Engineer: The target is a prophage protein from Lactococcus, possibly just one domain of it: MIEDINLKNAEISAILTMVFDEIQGIYNLEEENRNYELNRLKDSLTVSLYMMDERVKEINKIAGLIMNAEVQKG

The starting antibody Fv, numbered sequentially along each chain, is: VH: EVQLVESGGGLVQPGGSLRLSCATSGFTFRDYYMSWVRQAPGKGLVWIGEVDGDLGYANYTPSLKDQFTISRDNAKNTLYLQMNSLRAEDTAVYYCTRYKMGVEGGKPGLNPYWGQGTLVTVSS VL: DIQMTQSPSSLSASVGDRVTITCRASQDVTFYLNWYQQKPGKAPKLLIYYANYLQSGVPSRFSGSGSGTDFTFTISSLQPEDIATYYCQQILRRPITFGQGTKLEIK

Analyst: Every structure and outcome here is computed, and none has been tested by experiment.

Engineer: The first step combines H:K107P, L:F31Y and L:I91A. H:Lys107 grazes target Tyr50, L:Ile91 grazes target Arg40, and L:Phe31 in CDR-L1 rests against target Glu11, Ile15, Met51 and Arg55. What happens?

Analyst: The variant is far inferior by the score. It has no reliable pose, so its contacts cannot be read, and the three replacements cannot be judged separately.

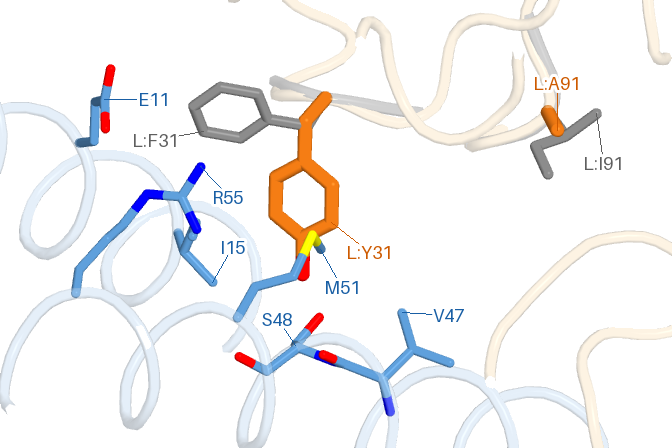
L:F31Y and L:I91A overlaid on the earlier pose near target Ile15 and Met51, with old side chains gray, new ones orange and target residues blue. Dashes in these pictures mark polar contacts in a single prediction; a bond that most other predictions lack is treated as absent in the text.

Engineer: What about H:P108G, L:F31I and L:Y50S? H:Pro108 lies against target Tyr50, L:Phe31 covers the patch around target Ile15, and L:Tyr50 touches target Val47.

Analyst: They are predicted to be strongly deleterious, with no dependable placement on the target. All three remove a ring, so lost packing surface is a plausible cause.

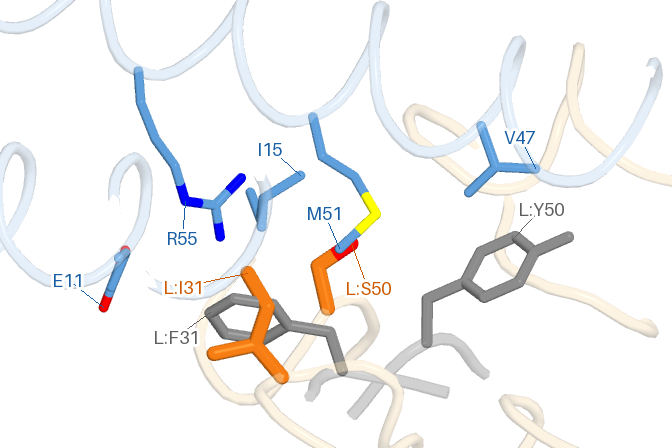
L:F31I and L:Y50S beside target Ile15, Val47 and Met51.

Engineer: And H:V103F alone? That CDR-H3 valine sits against target Thr46 and Tyr50.

Analyst: It is inferior by the score, and the pose becomes uncertain. Phenylalanine is hydrophobic too, but may be too bulky for this spot on the helix.

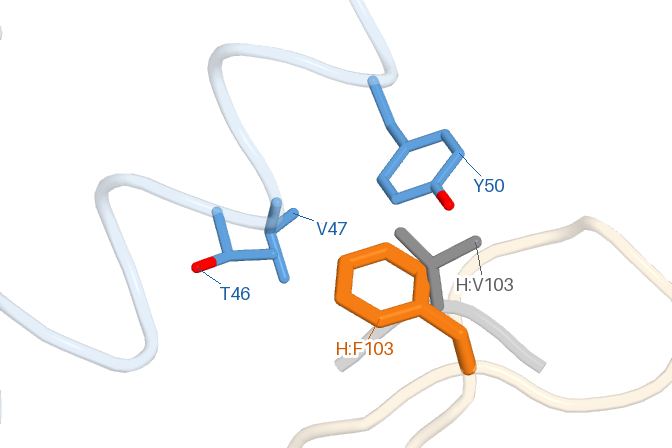
H:V103F with target Thr46, Val47 and Tyr50.

Engineer: Take H:D54Q, H:Y57N and L:Y32L. H:Asp54 has no stable contact. H:Tyr57 touches target Glu32, Asn35 and Tyr36, hydrogen bonding to Asn35. L:Tyr32 meets target Met18 and Met51 and hydrogen bonds to Ser48 and the Ser44 backbone.

Analyst: The set is predicted to be deleterious and yields no trustworthy pose. Leucine cannot make the hydrogen bonds of L:Tyr32, which may contribute, though two other residues change with it.

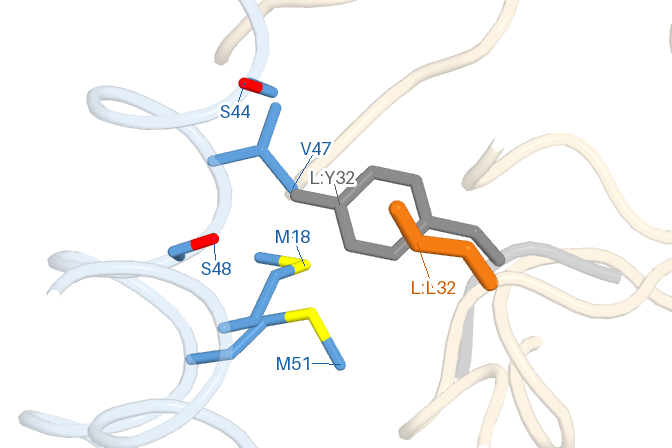
L:Y32L among target Met18, Ser44 and Ser48.

Engineer: How does H:P108M fare, replacing the proline that leans on target Tyr50?

Analyst: It is predicted to be neutral, so the incumbent stays. Methionine reaches target Val47 and Met51 as well as Tyr50, and L:Tyr53 also meets target Tyr50. The position seems to accept a flexible hydrophobic side chain without rewarding the wider contact.

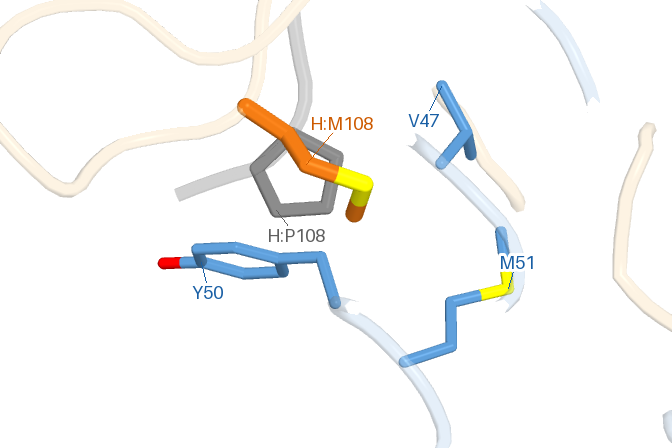
H:P108M near target Val47, Tyr50 and Met51.

Engineer: Consider H:D54Y, H:N59A and H:M101Y. H:Asp54 has no lasting partner, H:Asn59 touches target Tyr36, and H:Met101 lies over target Asp43 and Ser44.

Analyst: By the score this is inferior, and no clear pose emerges. A rigid ring might crowd the space H:Met101 occupies, or alanine might leave target Tyr36 less covered.

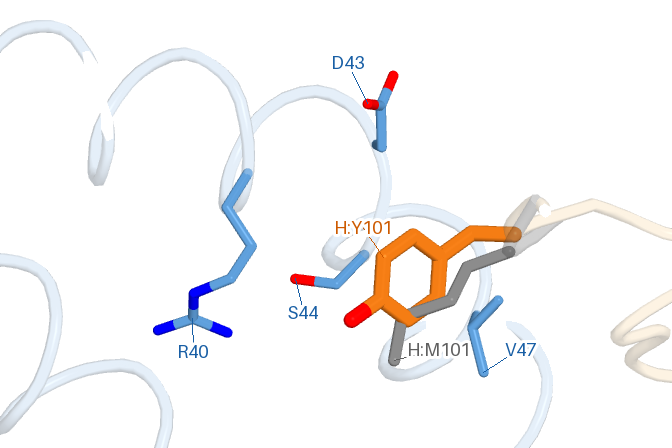
H:M101Y beside target Arg40, Asp43 and Ser44.

Engineer: What of H:P108F, L:F31E and L:Y50L? The original residues contact the target at Tyr50, the Ile15 and Met51 patch, and Val47, respectively.

Analyst: The prediction is deleterious, again without a settled pose. Glutamate would bring negative charge to a partly hydrophobic patch near target Glu11, but its effect is not isolated.

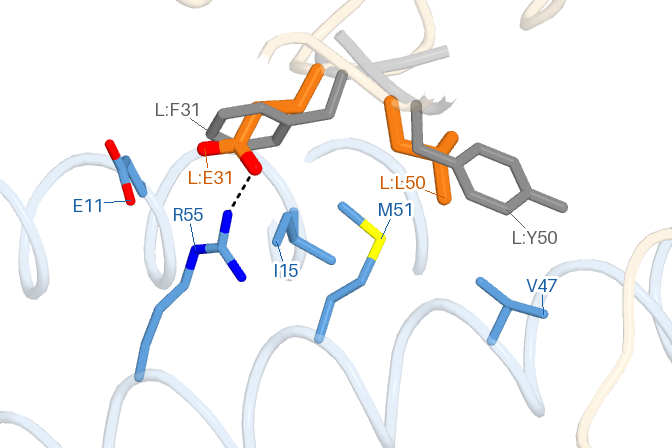
L:F31E and L:Y50L near target Glu11, Ile15 and Val47.

Engineer: Suppose L:Y50S comes alone, changing the CDR-L2 tyrosine that covers target Val47.

Analyst: That is far inferior by the score, and the complex has no reliable arrangement. Serine is probably too small and polar to cover the valine. This replacement could by itself account for the second step's result.

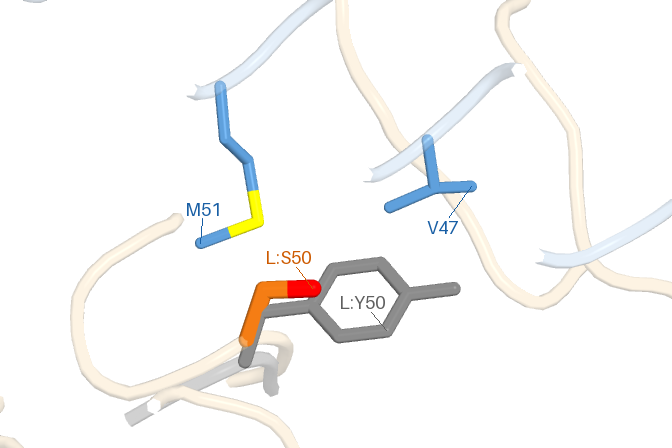
L:Y50S facing target Val47 and Met51.

Engineer: And H:Y57V, at the CDR-H2 tyrosine that touches target Glu32 and Tyr36 and hydrogen bonds to Asn35?

Analyst: The score finds it about level, and it is not kept. Valine still contacts target Glu32 and Tyr36, while H:Leu55 picks up Asn35. The hydrogen bond appears dispensable when that packing remains.

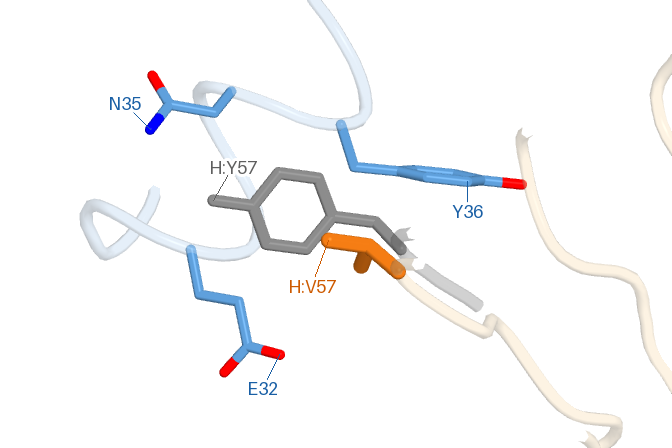
H:Y57V with target Glu32, Asn35 and Tyr36.

Engineer: What does L:R94I do? L:Arg94 in CDR-L3 lies against target Tyr36 and Arg40, putting two positive charges close together.

Analyst: It is far superior by the score and becomes the incumbent. Isoleucine keeps both contacts, and H:Met101 now touches target Arg40 too. In this setting, the gain probably comes from easing repulsion while preserving the packing.

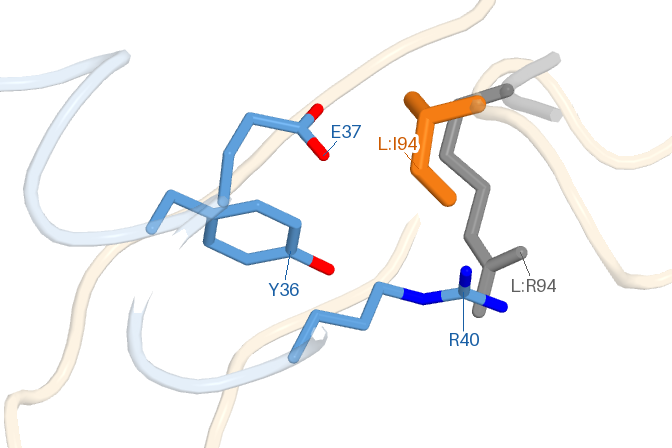
L:R94I beside target Tyr36, Glu37 and Arg40.

Engineer: On that background come H:G109T, L:Y53R and L:L92I. H:Gly109 has no regular contact, and L:Tyr53 hydrogen bonds to target Glu54. L:Leu92 touches target Met18, and its backbone hydrogen bonds to Arg40.

Analyst: Together they are predicted to be beneficial, and all three carry forward. L:Arg53 forms a salt bridge with target Glu54 and rests on Met51. L:Ile92 keeps the old contacts and adds target Glu22, while H:Thr109 makes no steady contact. H:Lys100 gains a salt bridge to target Asp43, though near the positive Lys42, and L:Phe31 leaves target Glu11 and Arg55. The new charge pairs may help, but no single replacement can take credit.

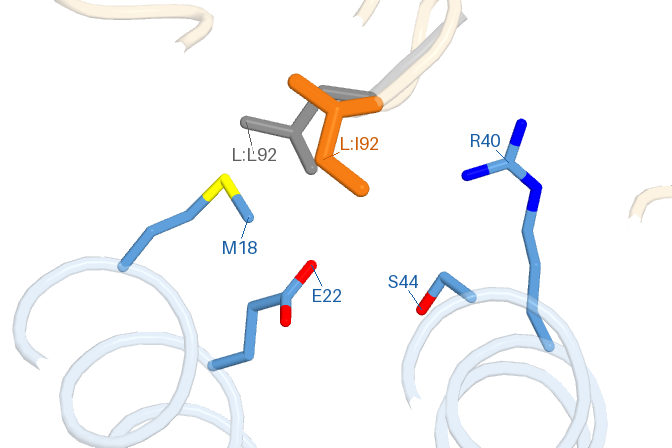
L:L92I near target Met18, Glu22 and Arg40.

Engineer: How about L:T30G, L:Y32L and L:I94K? L:Thr30 contacts target Ala14, Ile15 and Met18. L:Tyr32 touches target Met18 and Val47 and bonds to Ser44 and Ser48. L:Ile94 lies on target Tyr36 and Arg40.

Analyst: These are predicted to be strongly deleterious. L:Gly30 only brushes target Met18, L:Leu32 makes glancing contacts without hydrogen bonds, and L:Lys94 lies against target Tyr36 and Glu37. A new salt bridge from H:Lys65 to target Glu32 does not compensate. The thinner CDR-L1 contact is a likely contributor.

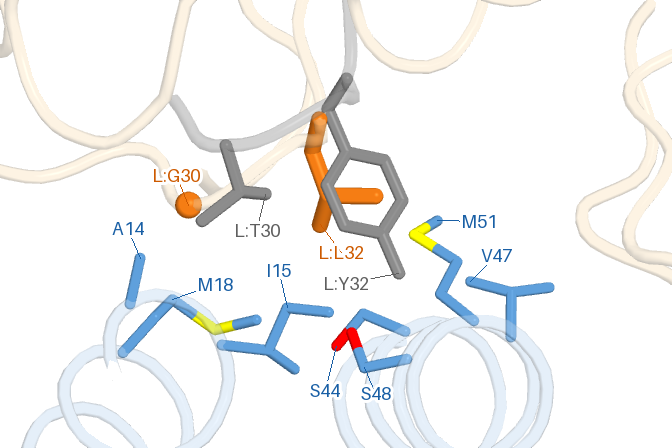
L:Y32L and L:T30G around target Ile15, Met18, Ser44 and Ser48.

Engineer: Then take L:F31Y, L:Y32L and L:I94R. L:Phe31 now sits on target Ile15, Val47, Ser48 and Met51, L:Tyr32 bonds to the two target serines, and L:Ile94 touches target Tyr36 and Arg40.

Analyst: The score rates this far inferior. L:Tyr31 gains hydrogen bonds to target Ser48, but L:Leu32 keeps only Met18. L:Arg94 hydrogen bonds to target Tyr36 and brings its charge near Arg40, which loses its salt bridge to H:Glu50 and its hydrogen bond to H:Tyr99. Every set containing L:Y32L has been inferior, suggesting that this tyrosine matters, although it never changes alone.

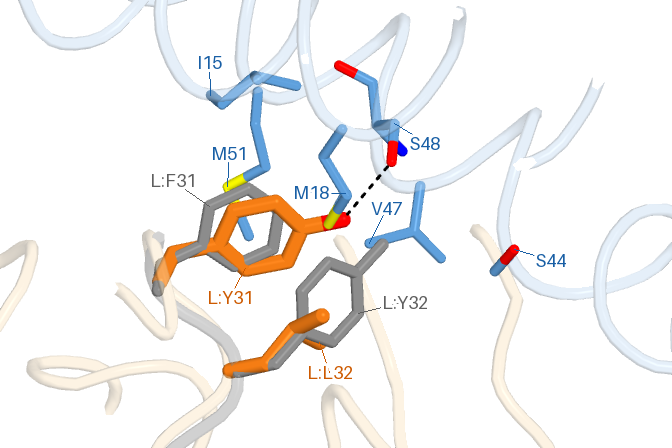
L:F31Y and L:Y32L near target Met18, Ser44, Ser48 and Met51.

Engineer: What about H:L55G, L:Q55E and L:I94R? Neither H:Leu55 nor L:Gln55 has a steady target contact, and L:Ile94 rests on target Tyr36 and Arg40.

Analyst: This combination is superior by the score and takes over as the incumbent. H:Gly55 and L:Glu55 make no steady contacts either, and L:Arg94 again sits against the like-charged target Arg40. H:Tyr33 gains packing on target Tyr36 and Asn39, plus a hydrogen bond to the Tyr36 backbone. Meanwhile H:Glu50 loses its salt bridge to target Arg40, and H:Asp52 and H:Tyr57 lose hydrogen bonds. The contacts do not clearly explain the gain, and the cost of L:Arg94 may depend on its surroundings.

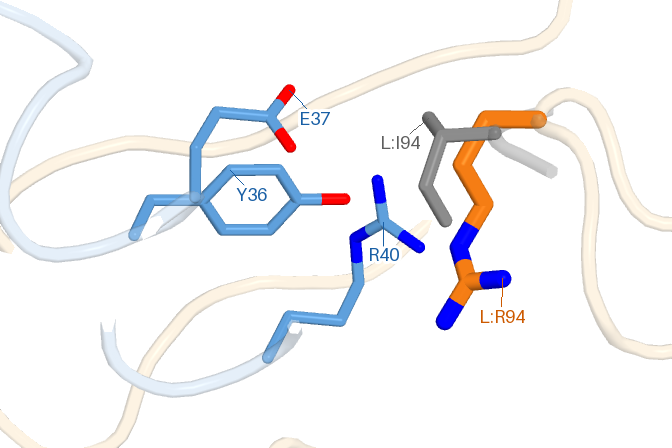
L:I94R with target Tyr36, Glu37 and Arg40.

Engineer: And L:F31Y by itself, where the phenylalanine covers target Ile15, Val47, Ser48 and Met51?

Analyst: It is predicted to be deleterious. Tyrosine hydrogen bonds to target Glu11 and Arg55 and keeps Ile15 and Met51, but leaves Val47 and Ser48. H:Gly106 and H:Pro108 also lose their hold on target Tyr50. The hydroxyl may draw the ring toward polar partners at the expense of the surrounding fit.

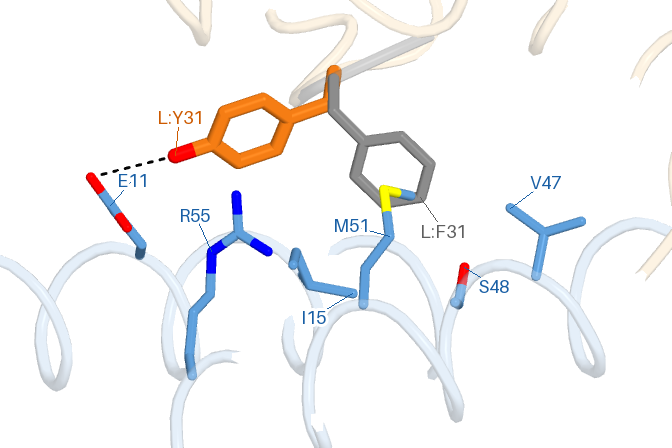
L:F31Y among target Glu11, Ile15, Met51 and Arg55.

Engineer: Consider H:D52F, H:K100T and H:G106I. H:Asp52 touches target Tyr36, H:Lys100 pairs with target Asp43 near Lys42, and the H:Gly106 backbone hydrogen bonds to target Tyr50.

Analyst: The result is far inferior by the score, with no credible pose. Threonine cannot keep the salt bridge, and isoleucine may restrict a loop shape that glycine allows, but neither cause is established.

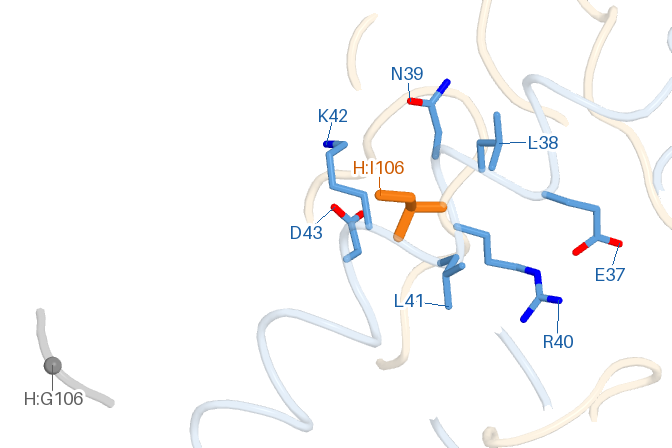
H:G106I overlaid on the earlier pose, with target residues Glu37 through Asp43.

Engineer: How does H:Y57R do? The tyrosine currently lies against target Glu32, Asn33 and Tyr36.

Analyst: It is predicted to be strongly deleterious. Arginine hydrogen bonds to target Asn33 and still touches Tyr36, but forms no salt bridge with Glu32, and H:Asn59 loses its hydrogen bond to target Tyr36. Since valine was tolerated earlier, the trouble is probably the long, charged side chain more than the missing ring.

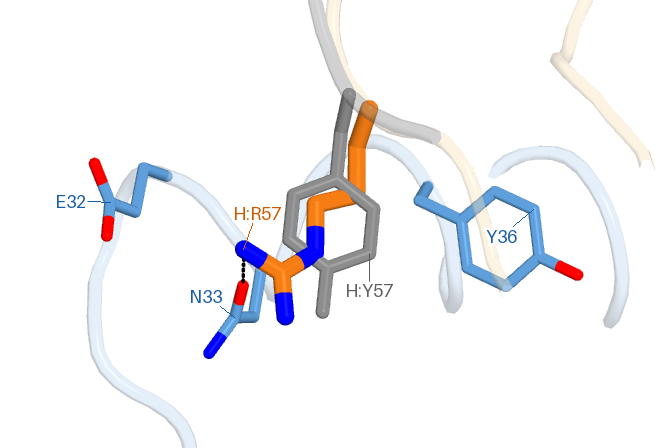
H:Y57R beside target Glu32, Asn33 and Tyr36.

Engineer: And H:E50S, at the glutamate that both packs against target Tyr36 and hydrogen bonds to it?

Analyst: By the score it is inferior. Serine keeps the contact without the hydrogen bond, and H:Tyr33 loses its bond to the target Tyr36 backbone. H:Asp52 and H:Tyr57 regain hydrogen bonds to target Asn39 and Asn35, respectively, but these apparently do not make up for the looser hold on Tyr36.

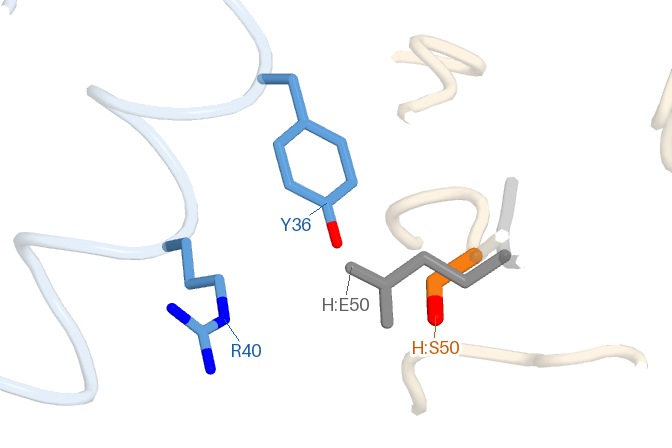
H:E50S near target Tyr36 and Arg40.

Engineer: Which design comes out best overall?

Analyst: The incumbent from step fourteen, which is far superior to the start by the score and has a confidently predicted interface. It carries H:L55G, H:G109T, L:Y53R, L:Q55E and L:L92I, with L:Arg94 back as it began: VH: EVQLVESGGGLVQPGGSLRLSCATSGFTFRDYYMSWVRQAPGKGLVWIGEVDGDGGYANYTPSLKDQFTISRDNAKNTLYLQMNSLRAEDTAVYYCTRYKMGVEGGKPTLNPYWGQGTLVTVSS VL: DIQMTQSPSSLSASVGDRVTITCRASQDVTFYLNWYQQKPGKAPKLLIYYANRLESGVPSRFSGSGSGTDFTFTISSLQPEDIATYYCQQIIRRPITFGQGTKLEIK

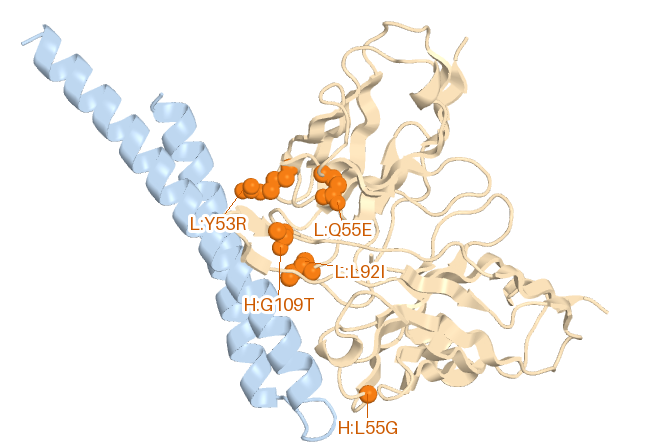
The final complex, with the target pale blue, the binder pale orange and side chains that differ from the start as orange spheres.

Engineer: What does this target want from a binder?

Analyst: The predictions favor hydrophobic cover for target Ile15, Met18, Val47 and Met51, supplied by L:Phe31, L:Tyr50, L:Thr30 and L:Ile92, with L:Tyr32 hydrogen bonding to target Ser44 and Ser48. Target Tyr50 is met by compact H:Val103, the H:Gly106 backbone, and proline or methionine at H:108. Around target Tyr36, they favor hydrogen bonds from H:Glu50, H:Tyr33 and H:Asn59, and an uncharged packing residue at H:57. Positive L:Arg53 and H:Lys100 complement target Glu54 and Asp43, though their separate value is untested.

The predictions disfavor serine at L:50 or H:50, a hydroxyl on L:Phe31, phenylalanine at H:103, arginine at H:57 and, less certainly, leucine at L:32. At L:94, isoleucine is favored when changed alone, yet the best design has arginine, so a like charge near target Arg40 needs judging in context.